Q: What are the two starting sequences?

A: The target is a PEGA domain-containing protein from Myxococcota: MPAPRPLQLASLRLFALLFALLPTACEVESAFARRAYLQMQIEPEHARVEIDERPSVSARLIREEPVELSVGKHVVTIRAEGYFPHDLLLDLPSGLTKVEVKLRELPP

The binder is a nanobody, numbered sequentially along its chain: DVQLQASGGGSVQAGGSLRLSCVASQNLFNFGLMGWYRQVPGSQRERVALIYNGDTIYAGSVEGRFTISRDNAKNSIYLQMNNLKPEDSAVYYCRANGIDTYWGQGTQVTVSS

All structures and binding changes here are a model's predictions, not observations.

Q: Where does the binder sit?

A: Across the target's strands and neighbouring loops. CDR1 and CDR2 cover target Lys73, Val75, Asp87 and Leu89, while CDR3 hydrogen-bonds to target Thr77, Arg79 and Asp87. In the binder's framework, Arg47 forms salt bridges with target Asp52 and Glu53, and Tyr37 hydrogen-bonds to that glutamate. Each round edits the current lead, initially this binder.

Q: Round one puts asparagine in place of Leu33 and valine in place of Thr56. In CDR1, Leu33 rests on target Val75 and Asp87, with a backbone hydrogen bond to the latter; in CDR2, Thr56 has one to target Lys73. Is predicted binding stronger or weaker?

A: Weaker, with no reliable pose. Lost nonpolar contact or a disturbed CDR2 could be responsible.

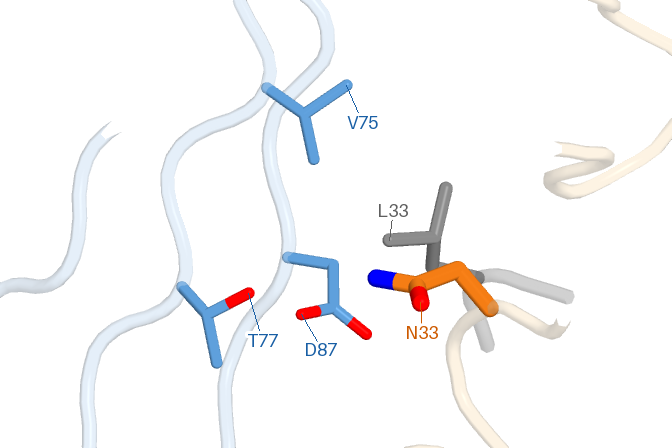
Asparagine in place of Leu33 near target Val75, Thr77 and Asp87, with the old side chain gray, the new orange and the target's residues blue. Here and below, any dashes link polar atoms that lie close in one sampled model; the text goes by what most predictions agree on, which may be fewer bonds.

Q: Round two pairs asparagine in place of Leu33 with serine in place of Asp100, a CDR3 residue with a backbone bond to target Arg79. Does the modelled interaction weaken?

A: No, it is essentially unaffected, and the lead stays. Asn33 keeps the backbone bond to target Asp87 and adds another hydrogen bond, perhaps offsetting the lost packing. Ser100 only grazes Arg79. This casts suspicion on the valine in round one.

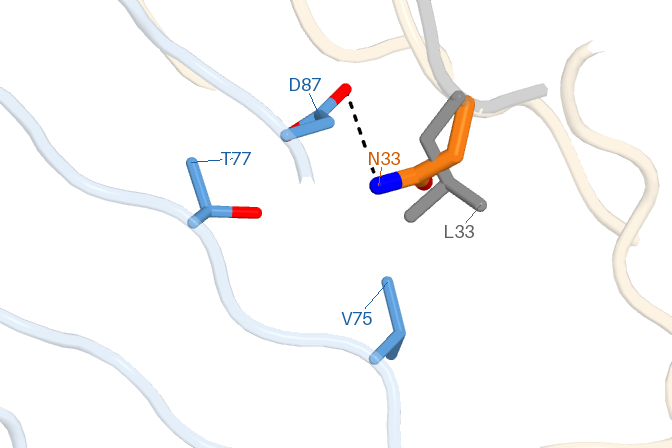
Asparagine in place of Leu33, beside target Val75, Thr77 and Asp87.

Q: Next come glutamate in place of Tyr52 and threonine in place of Asn97. Both old residues lie against target Asp87; Tyr52 hydrogen-bonds to its backbone, and Asn97 to it and target Thr77. Is this predicted to be beneficial?

A: No, it is highly detrimental, and the pose is uncertain. Glutamate may repel Asp87, and the shorter threonine may miss asparagine's partners.

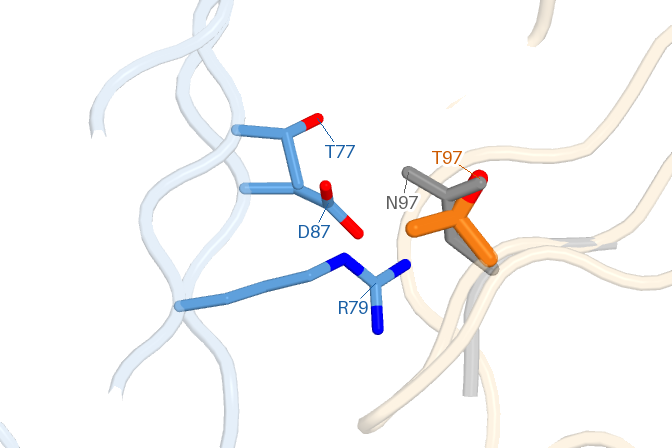
Threonine in place of Asn97, overlaid on the earlier pose with target Thr77, Arg79 and Asp87.

Q: What about alanine in place of Gly98 and leucine in place of Ile99? In CDR3, Gly98 brushes target Arg79 and Pro85, and Ile99 makes a backbone bond to Arg79. Is this a weaker or stronger partner?

A: Weaker, the model suggests, without a dependable pose. The loop may need glycine's flexibility, though either edit could be responsible.

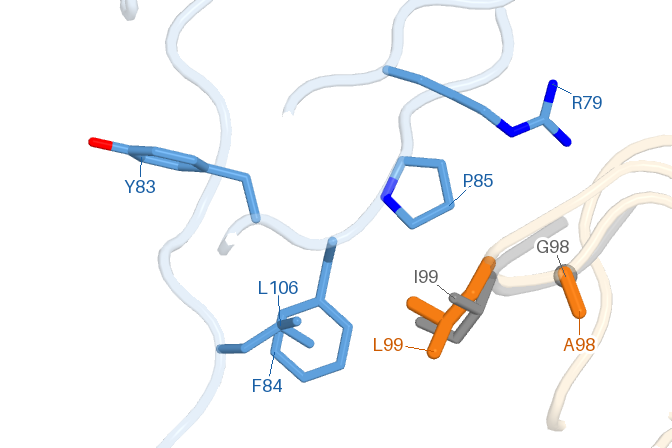
Leucine in place of Ile99 and alanine in place of Gly98, near target Arg79, Phe84 and Pro85.

Q: Round five has lysine in place of Tyr52, which bonds to target Asp87, and phenylalanine in place of Ile99, which bonds to target Arg79. Is affinity likely to rise or fall?

A: It is predicted to rise greatly, and this becomes the current lead. Phe99 keeps the backbone bond and settles against target Phe84, Pro85 and Leu106, a nonpolar patch well suited to an aromatic ring. Lys52 loses tyrosine's hydrogen bond but lies along target Asp87 and Leu89. The ring is a plausible source of the gain, but the two edits cannot be separated.

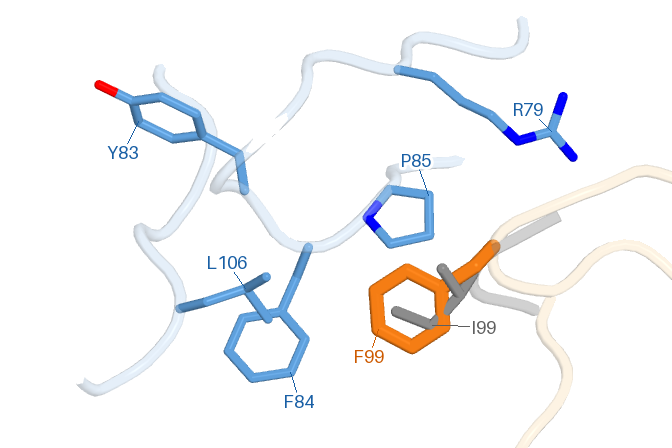
Phenylalanine in place of Ile99, with target Arg79, Phe84, Pro85 and Leu106.

Q: Now take glutamine in place of Leu33, which covers target Val75 and Asp87, and leucine in place of Phe99, on that patch. What is the expected effect?

A: Binding is expected to diminish sharply, and no clear pose emerges. Leucine is nonpolar but lacks the ring's broad face, and glutamine may suit Val75 poorly.

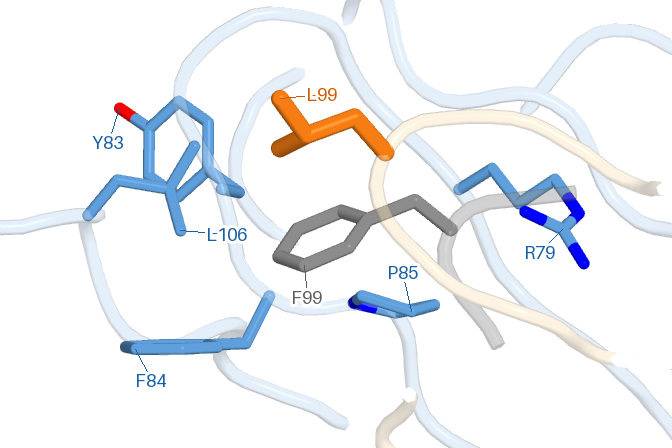
Leucine in place of Phe99, near target Phe84, Pro85 and Leu106.

Q: Round seven puts leucine in place of Ile57, which leans on target Lys73 and Leu89, and proline in place of Gly98, whose backbone now bonds to target Arg79. Stronger or weaker?

A: Much weaker in the prediction, with the pose unresolved. Proline restricts the backbone and lacks an amide hydrogen, so it may disrupt CDR3. Leucine's different branching could also matter.

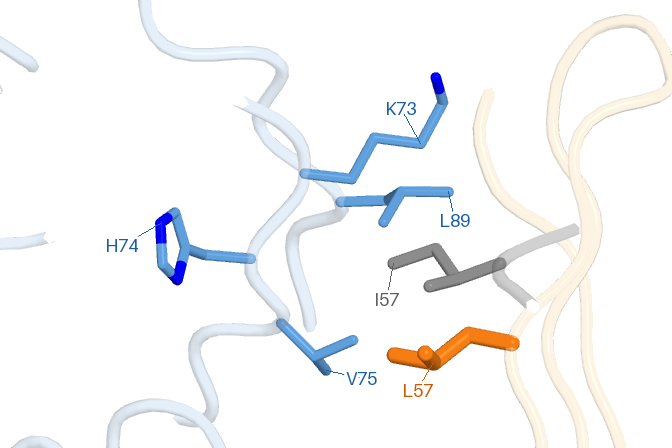
Leucine in place of Ile57, beside target Lys73, Val75 and Leu89.

Q: Then come asparagine in place of Leu33, over target Val75 and Asp87, and isoleucine in place of Arg95, a CDR3 residue just reaching target Glu50, Glu53 and Thr77. Does the interaction weaken?

A: Yes, severely in the model, which cannot place the binder with confidence. Asn33 is tolerated in round two, albeit in another background, so losing a positive charge near two glutamates seems the likelier cause.

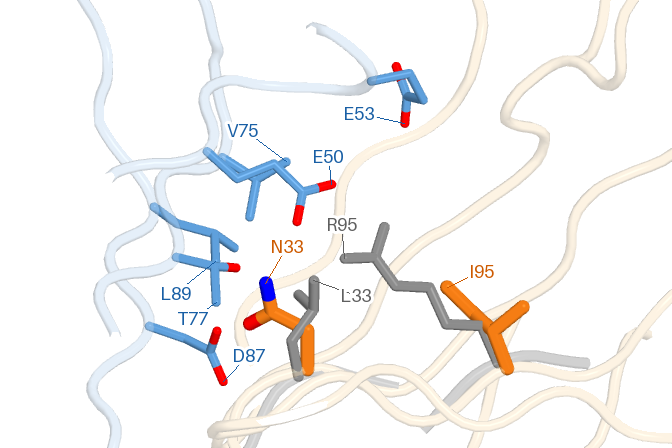
Asparagine in place of Leu33 and isoleucine in place of Arg95, overlaid on the earlier pose with target Glu50, Glu53, Val75 and Asp87.

Q: Consider leucine in place of Gly32, which skims target Asp87 from CDR1, and glycine in place of Phe99, on the nonpolar patch. Is that beneficial?

A: No, it is predicted to be very detrimental, with no trustworthy pose. Gly99 has no side chain to cover the patch, and Leu32 may crowd its surroundings.

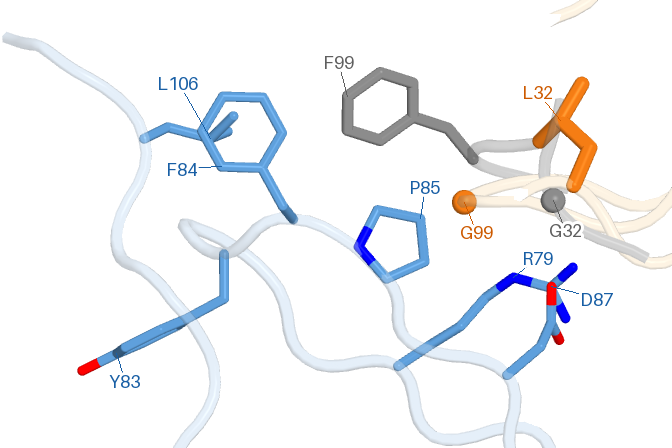
Glycine in place of Phe99 and leucine in place of Gly32, overlaid on the earlier pose with target Phe84, Pro85, Asp87 and Leu106.

Q: Round ten has tyrosine in place of Arg95, near target Glu50 and Glu53, and asparagine in place of Asp100, backbone-bonded to target Arg79. A weaker or stronger partner?

A: Far weaker, the prediction suggests, and the pose is doubtful. Arg95's charge again disappears from an acidic area, although Asn100 also removes a charge that may complement Arg79.

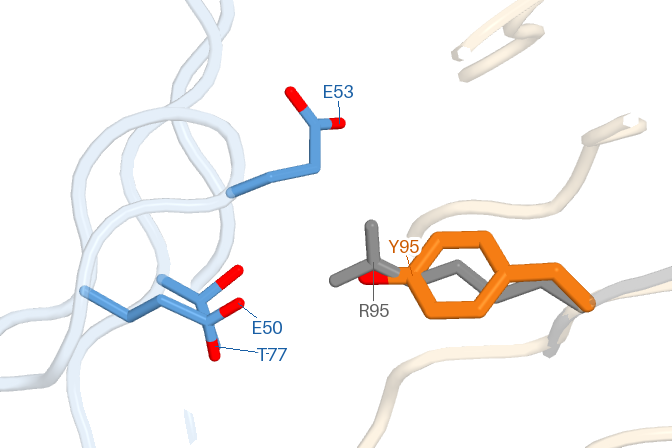
Tyrosine in place of Arg95, overlaid on the earlier pose with target Glu50, Glu53 and Thr77.

Q: Next are leucine in place of Asp55, a CDR2 residue lightly touching target Leu89, and alanine in place of Phe99, on the patch. Is affinity gained or lost?

A: A large loss is predicted, without a settled pose. A methyl group probably cannot span target Phe84, Pro85 and Leu106. Leu55's share is unknown.

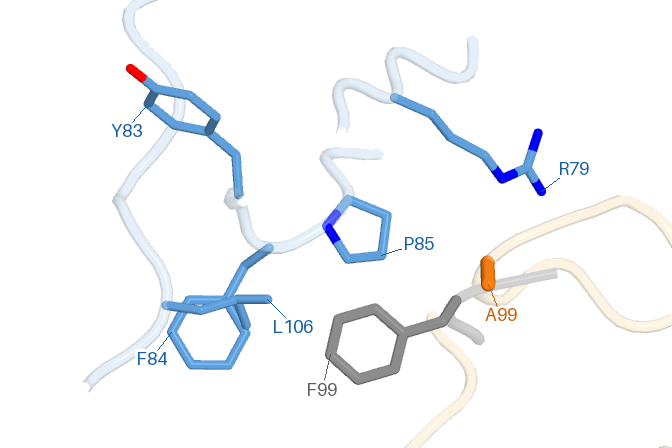
Alanine in place of Phe99, near target Phe84, Pro85 and Leu106.

Q: What is expected from serine in place of Gly98 and tryptophan in place of Phe99? Both old residues make backbone bonds to target Arg79, and Phe99 covers the patch.

A: Greatly diminished binding is expected, with no convincing pose. Tryptophan may be too large, or the loop may resist any side chain at 98.

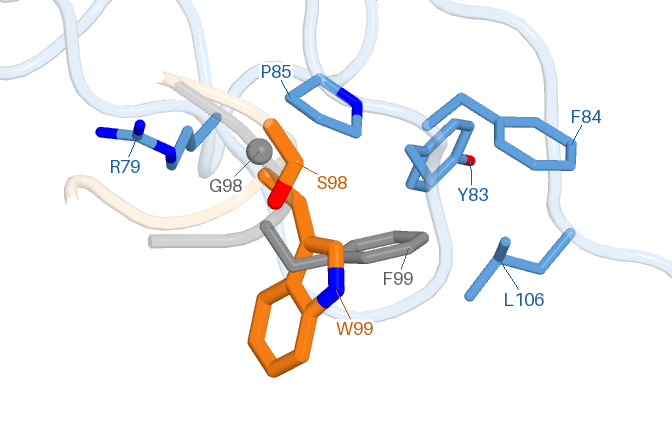
Tryptophan in place of Phe99 and serine in place of Gly98, overlaid on the earlier pose with target Arg79, Phe84, Pro85 and Leu106.

Q: Round thirteen puts histidine in place of Gly32, beside target Asp87, and tryptophan in place of Asp100, bonded to target Arg79. Stronger or weaker?

A: Predicted to be much weaker, and the binder's position is uncertain. Both edits add bulk at the interface, so crowding is plausible.

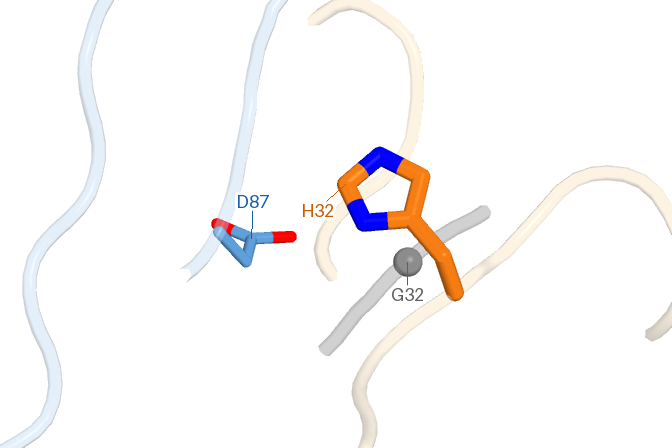
Histidine in place of Gly32, beside target Asp87.

Q: Take tyrosine in place of Asp55, at the edge of target Leu89, and glycine in place of Thr56, backbone-bonded to target Lys73. Does the interaction weaken?

A: Yes, the modelled interaction weakens greatly. Neither new residue holds a consistent target contact, and binder Arg47 loses its salt bridge with target Glu53. A loosened CDR2 may shift the whole binder.

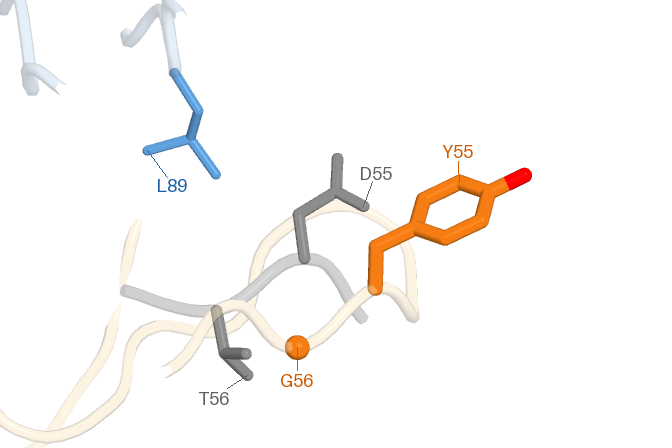
Tyrosine in place of Asp55 and glycine in place of Thr56, near target Leu89.

Q: Round fifteen combines histidine in place of Gly32, next to target Asp87, with glutamine in place of Asp100, bonded to target Arg79. Is this beneficial?

A: No, it is strongly detrimental in the prediction. His32 only grazes target Pro85 and Asp87, Gln100 loses the backbone bond to Arg79, and binder Leu33 loses its own to Asp87. Histidine may be displacing its neighbour's backbone.

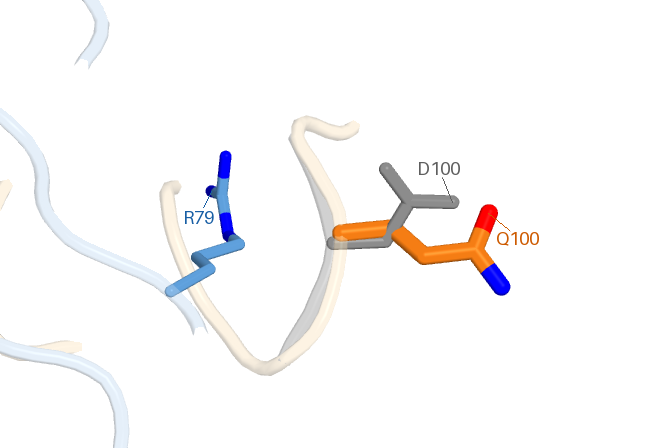
Glutamine in place of Asp100, beside target Arg79.

Q: Now come leucine in place of Lys52, which lies along target Asp87 and Leu89, and serine in place of Thr101, which hydrogen-bonds to target Arg79. A weaker or stronger partner?

A: Stronger, the model suggests, and it becomes the current lead. Leu52 keeps both contacts and adds target Leu88. Ser101 loses the hydrogen bond, and binder Asn97 stops packing against Asp87 while still bonding to it. Better nonpolar packing at 52 may outweigh those losses, though neither edit is tested alone.

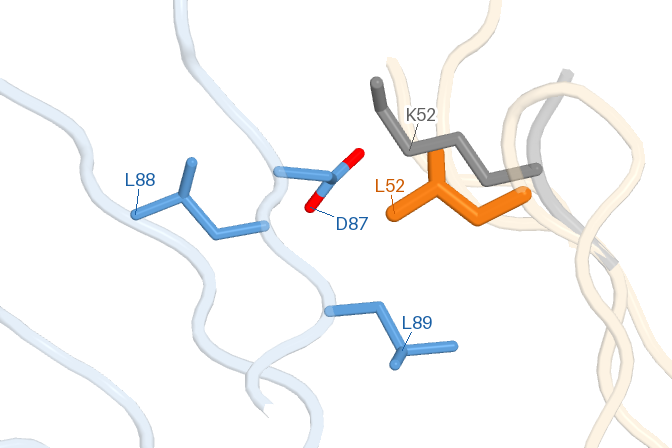
Leucine in place of Lys52, with target Asp87, Leu88 and Leu89.

Q: Consider alanine in place of Asn97, which bonds to target Thr77 and Asp87, and glycine in place of Phe99, on the patch. Is affinity likely to rise or fall?

A: It is predicted to fall steeply, with no reliable pose. The edits remove both a polar anchor and the ring, and either loss could matter.

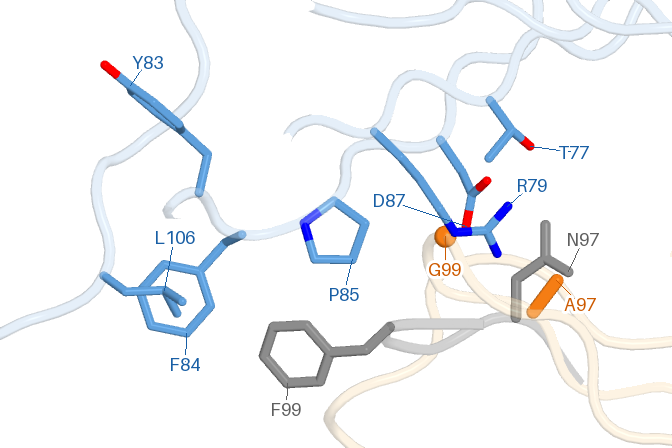
Glycine in place of Phe99 and alanine in place of Asn97, overlaid on the earlier pose with target Thr77, Phe84, Pro85 and Asp87.

Q: Which design is best overall?

A: The one from round sixteen: DVQLQASGGGSVQAGGSLRLSCVASQNLFNFGLMGWYRQVPGSQRERVALILNGDTIYAGSVEGRFTISRDNAKNSIYLQMNNLKPEDSAVYYCRANGFDSYWGQGTQVTVSS

It carries leucine in place of Tyr52, phenylalanine in place of Ile99 and serine in place of Thr101. Its predicted binding is far better than the starting binder's, with moderate confidence in the interface.

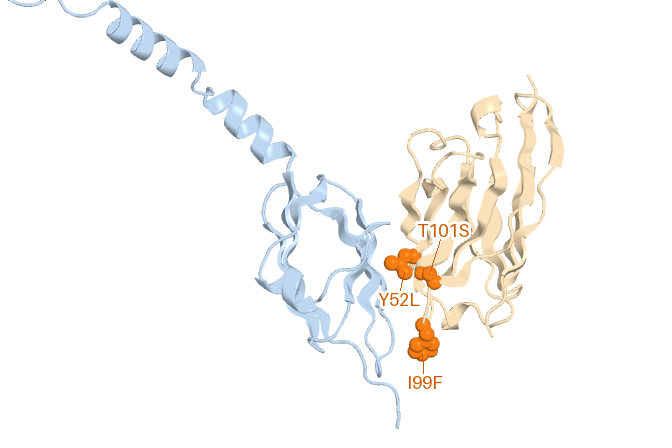
The final complex, with the target pale blue, the binder pale orange and side chains that differ from the start as orange spheres.

Q: What does this target want from a binder?

A: The predictions favor nonpolar packing beside polar anchors. Binder Phe99 covers target Phe84, Pro85 and Leu106; Leu52 meets target Asp87 through Leu89; and Leu33, Leu50 and Ile57 cover target Val75, Lys73 and Leu89 between them.

They also favor positive charge facing the target's acidic residues: binder Arg47 pairs with Asp52 and Glu53, supported by binder Tyr37, and in the best design Arg95 pairs with target Glu50. Binder Asn97 bonds to target Thr77 and Asp87, while backbone bonds link binder positions 33, 56 and 98 through 100 to target Asp87, Lys73 and Arg79, respectively.

The predictions argue against replacing binder Gly32, Gly98, Arg95, Asn97 or Phe99, disturbing positions 55 through 57, or putting an acid at 52. Because every edit comes paired with another, each of these preferences remains an inference.